Engineer: The target is a bacterial protein of the nuclear transport factor 2 family. Its site is largely helical, with some strand and loop, and mixes charged and hydrophobic side chains.

Target: MNTNENNNALVIAKAYFEAMANKDIEKLMTLVSDKVTTTSPLGNLEGRESFQNFAEGFARMINKLTLITAFGDNKEAVIVYHSNTIPVPDATVAEYIVVEDNKISSVQVIYDGTPFAAYAATQSKH

Starting antibody Fv: VH: QVQLLESGGKLVKPGGSLRLSCAASGFKGPTPESIWIRQAPGKGLEWISYISKKSSSKIYADSLMGRFTISRDNAKNSLYLQMNSLRTEDTAVYYCARPGLDGKKDEDDDDEFAHWGQGTLVTVSS VL: DIVMTQSPLSLPVTPGEPASISCRSSQSLLFLFFFLGLEWYLQKPGQSPQLLIYLLPERGSGVPDRFSGSGSGTDFTLKISRVEAEDAGVYYCMQFLRGKYTFGGGTKVEIK

Analyst: All structures and binding effects here are computed, not measured. Numbering runs sequentially along each chain. Antibody residues carry VH or VL, and unlabelled residues are the target's.

Engineer: What about L to I at position 32 and F to L at position 34, in VL CDR-L1?

Analyst: Computed binding goes up, and this becomes the parent. VL I32 keeps L45 and F54 and trades G43 for L42. VL L34 keeps M61 and Y119, exchanging P87 and F116 for A120 and Q123. These aliphatic shapes may fit the hydrophobic surface better, though neither swap is tested alone.

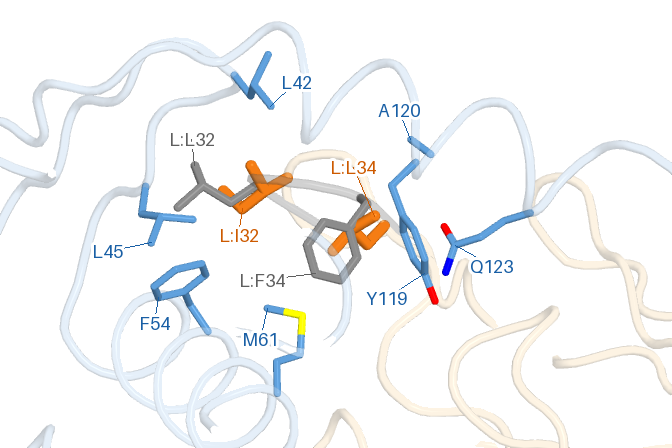
VL L32I and F34L near L42, L45, F54, M61 and Y119, with old side chains gray, new ones orange and target residues blue. Throughout, dashed lines are the polar contacts of just the one model drawn; the text counts only contacts that most of the models share.

Engineer: And E to D at position 58, in VL CDR-L2?

Analyst: The calculation strongly disfavors it, so the parent stays. VL E58 lies against I86 and Y119 and hydrogen-bonds to Y119, whereas the candidate has no reliable placement. Aspartate keeps the charge but is one carbon shorter, so reach probably matters.

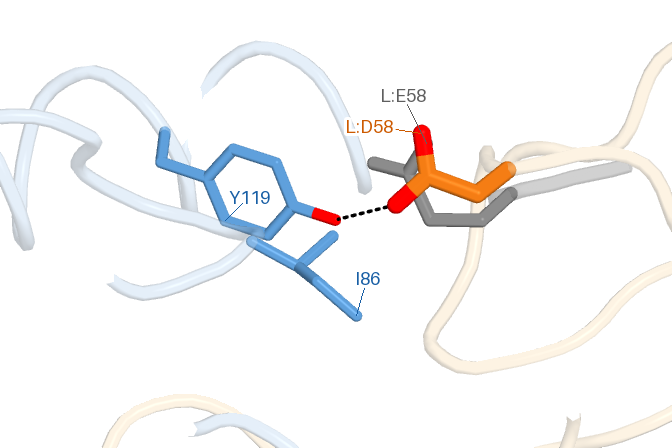
VL E58D beside I86 and Y119.

Engineer: Take P to E at position 99 in VH CDR-H3, with L to W at position 55 and L to Y at position 56 in VL CDR-L2.

Analyst: That is far less likely to bind, by the model, and is dropped. VH P99 only grazes R60, but VL L55 contacts M61 and I86, and both leucines make backbone hydrogen bonds to Q123. No dependable pose remains. Larger rings may crowd this patch, although replacing the proline could also contribute.

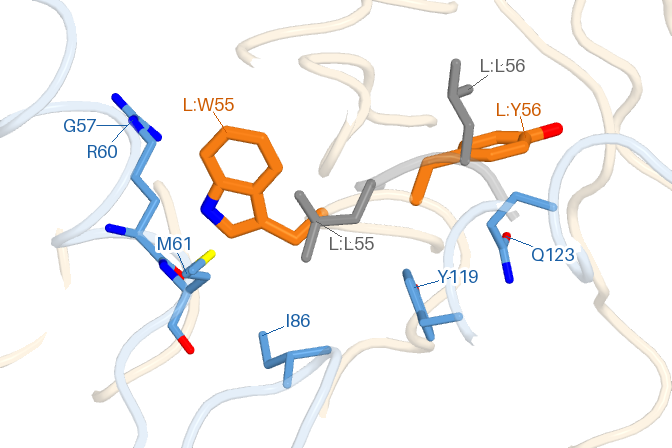
VL L55W and L56Y near M61, I86, Y119 and Q123.

Engineer: How about K to S at position 54 and S to P at position 57 in VH CDR-H2, plus Y to S at position 54 in the VL framework?

Analyst: Computed binding falls sharply, and the parent stands. The swaps remove VH K54's salt bridge to D24 and VL Y54's ring against I86, while proline constrains a position that just brushes E26. With no credible pose, the causes cannot be separated.

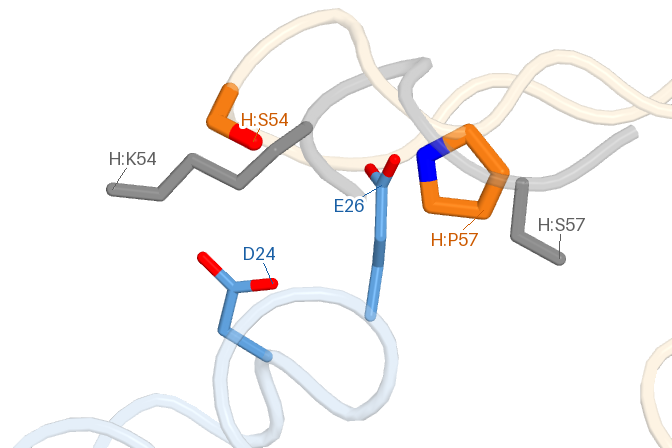
VH K54S and S57P near D24 and E26.

Engineer: What does S to L at position 52 do, in VH CDR-H2?

Analyst: It is disfavored by the calculation and left behind. VH S52 hydrogen-bonds to E26, while leucine contacts I25 instead. New hydrogen bonds form nearby, but VH K54 loses its salt bridge to D24. A small hydroxyl seems better suited to this acidic spot.

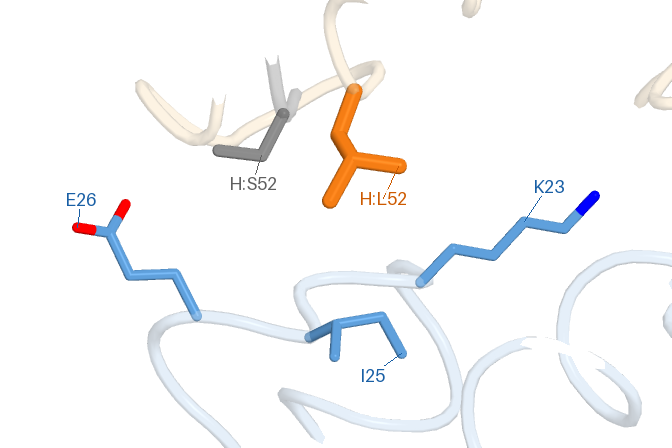
VH S52L among K23, I25 and E26.

Engineer: Consider P to D at position 99 and K to T at position 105 in VH CDR-H3, with F to I at position 96 in VL CDR-L3.

Analyst: Computed binding goes down, so none carries forward. The VH positions lose their faint contacts with R60 and N63, and the new aspartate forms no lasting pair with R60. VL I96 still touches R60, as the phenylalanine does. These small contact changes do not clearly explain the decline.

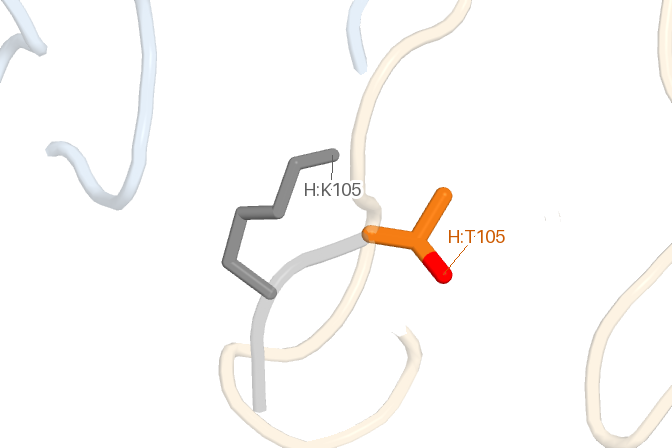
VH K105T, with the old binder laid onto the new pose and no target residue close enough to draw.

Engineer: And K to R at position 54, in VH CDR-H2?

Analyst: The calculation favors it, making it the parent. VH R54 keeps the salt bridge to D24, adds packing against D24 and E26, and makes a backbone hydrogen bond to E26. Arginine's broad, flat tip plausibly covers this acidic patch better than lysine's.

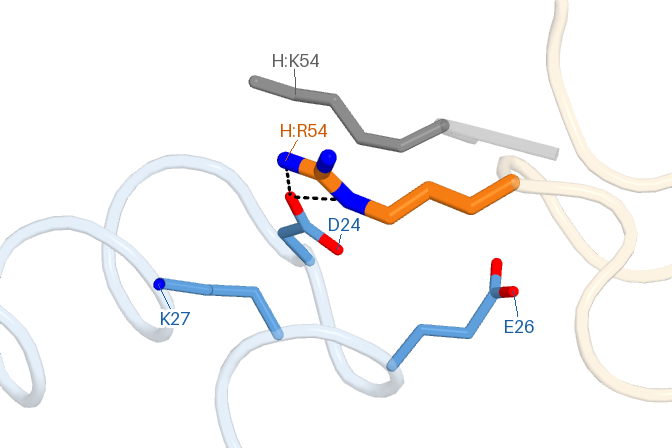
VH K54R beside D24, E26 and K27.

Engineer: What of Y to E at position 54 in the VL framework and L to D at position 56 in VL CDR-L2?

Analyst: By the model, the pair is much less likely to bind, and the parent is unchanged. VL Y54 rests on I86 and VL L56 on Q123, but the candidate finds no convincing pose. Burying carboxylates in place of those side chains is probably costly.

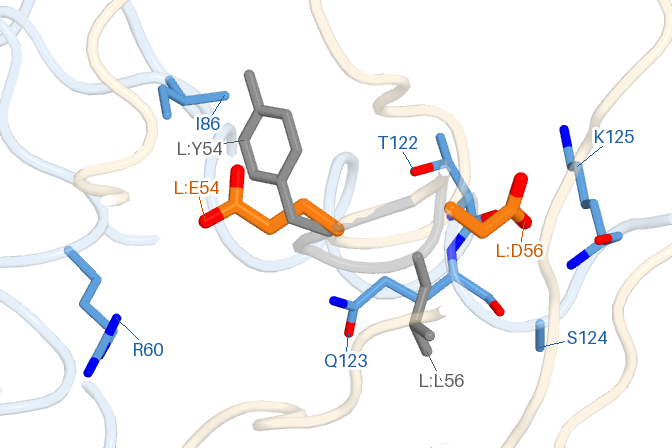
VL Y54E and L56D, laid onto the parent's pose, near R60, I86 and Q123.

Engineer: Suppose we take E to W at position 33 in VH CDR-H1 and F to T at position 35 in VL CDR-L1.

Analyst: Computed binding holds about level, so we keep the parent. VH W33 packs against R60, replacing a salt bridge. VL T35 loses the packing on Q123 but retains the backbone hydrogen bond. That salt bridge appears replaceable here, though the swaps could offset each other.

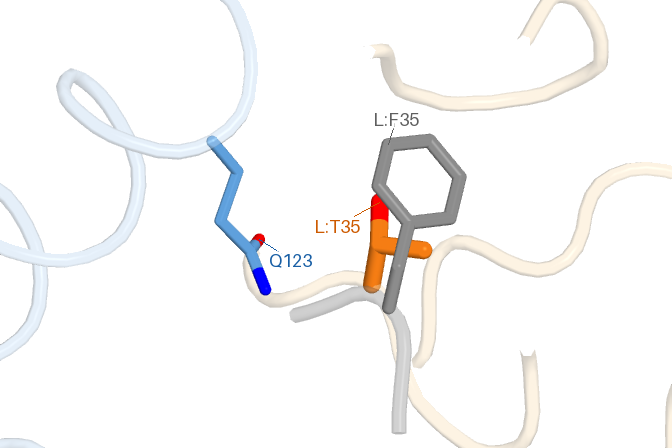
VL F35T beside Q123.

Engineer: How about S to R at position 57 in VH CDR-H2, with L to P at position 30 and F to N at position 31 in VL CDR-L1?

Analyst: This candidate is more likely to bind, by the model, and becomes the parent. VH position 57 goes from brushing E26 to a salt bridge with E56. VL N31 hydrogen-bonds to Q123, whereas the phenylalanine lies on N53 and F54. VL position 30 has no lasting contact either way. New polar pairs and a rearranged loop may both help, but the credit is shared.

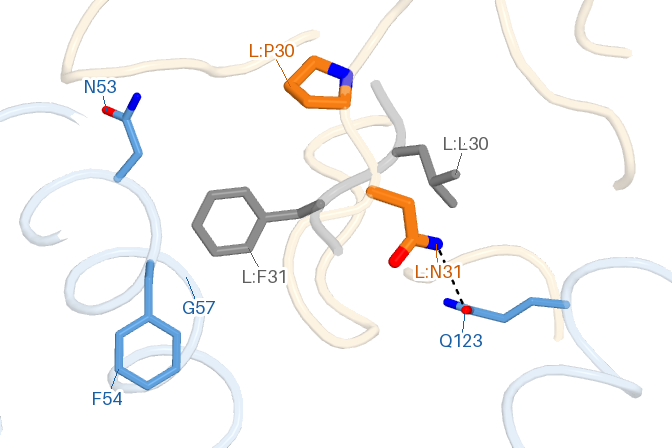
VL L30P and F31N, with N53, F54, G57 and Q123.

Engineer: And E to Y at position 33 in VH CDR-H1, with F to I at position 33 in VL CDR-L1?

Analyst: The calculation heavily disfavors them, and both are discarded. VH Y33 reduces the R60 salt bridge to a hydrogen bond, although VL E39 gains a bridge there. VL I33 keeps L42 and F54 but loses G43 and L45, suggesting it covers that patch less well than a ring. Either swap could be responsible.

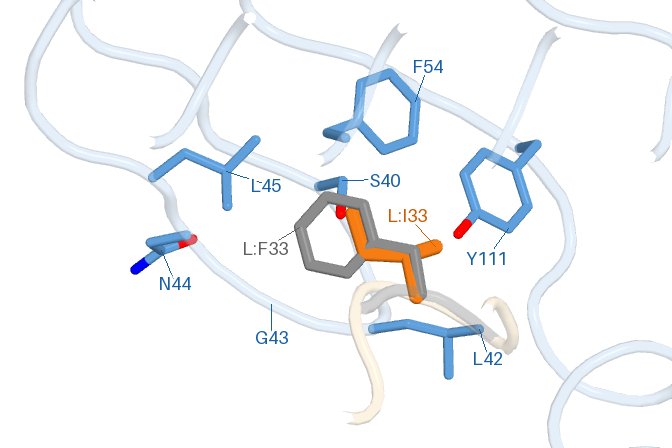
VL F33I near L42, G43, L45 and F54.

Engineer: What about T to N at position 31 and E to Y at position 33 in VH CDR-H1, plus G to Q at position 37 in VL CDR-L1?

Analyst: Computed binding drops steeply, so the parent remains. The pose shifts, and VH position 33 loses its hold on R60. VH position 31 has no stable contact before or after. VL Q37 skims G57, where glycine makes no regular contact, and its bulk might disturb the loop.

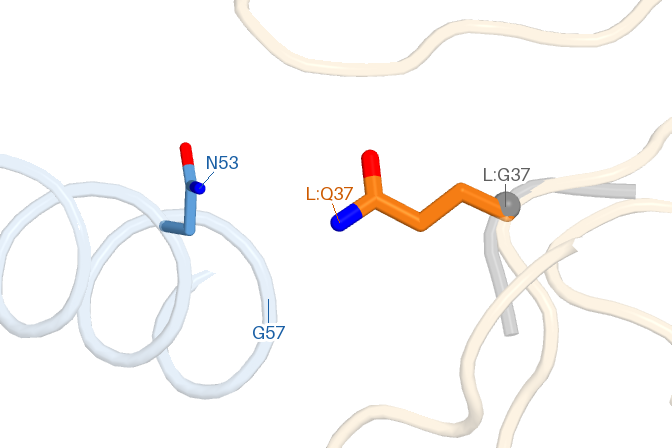
VL G37Q near N53 and G57.

Engineer: Take E to Y at position 33 in VH CDR-H1 with K to P at position 53 in VH CDR-H2.

Analyst: It is less likely to bind, by the model, and is set aside. Tyrosine again offers R60 a hydrogen bond in place of a salt bridge. VH K53 hydrogen-bonds to N22's backbone and, through its own backbone, to E26. Proline has no hydrogen to donate and hardly reaches E26. Both losses may count.

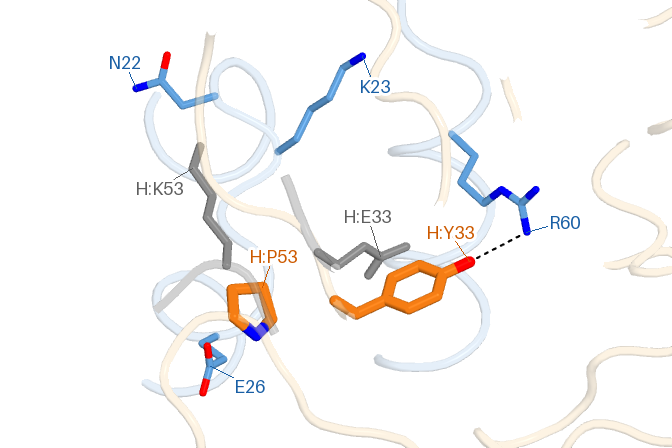
VH E33Y and K53P, with N22, K23, E26 and R60.

Engineer: And T to N at position 31 alone, in VH CDR-H1?

Analyst: Computed binding is essentially unchanged, and the parent is retained. Neither side chain holds a target contact. The earlier drop involving this swap therefore probably comes from its companions.

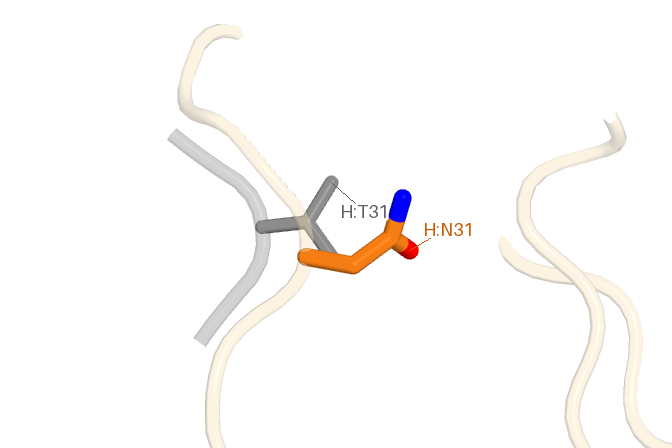
VH T31N, with no target residue close enough to draw.

Engineer: Which design is best overall?

Analyst: The current parent, carrying VH R54 and R57 and VL P30, N31, I32 and L34. By the model it is far more likely to bind than the start, with moderate confidence in the interface.

Final design: VH: QVQLLESGGKLVKPGGSLRLSCAASGFKGPTPESIWIRQAPGKGLEWISYISKRSSRKIYADSLMGRFTISRDNAKNSLYLQMNSLRTEDTAVYYCARPGLDGKKDEDDDDEFAHWGQGTLVTVSS VL: DIVMTQSPLSLPVTPGEPASISCRSSQSLPNIFLFLGLEWYLQKPGQSPQLLIYLLPERGSGVPDRFSGSGSGTDFTLKISRVEAEDAGVYYCMQFLRGKYTFGGGTKVEIK

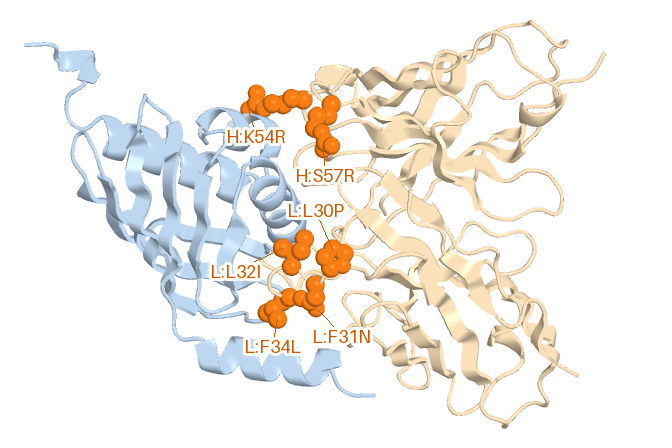
The final complex, target pale blue and binder pale orange, with side chains that differ from the start as orange spheres.

Engineer: What does this target want from a binder?

Analyst: The predictions favor hydrophobic side chains at VL positions 32 to 34, covering L42, L45, F54 and Y119, and glutamate's reach at VL 58. Around D24 and E26, they favor serine at VH 52 and arginine at VH 54. VH R57 pairing with E56, VL N31 with Q123 and VH E33 with R60 complete the preferred arrangement.

They disfavor leucine at VH 52 and aspartate at VL 58. On evidence from combined swaps only, they also argue against tyrosine at VH 33, proline at VH 53, losing the rings at VL 33 or 54, and large aromatics or acids replacing the leucines at VL 55 and 56.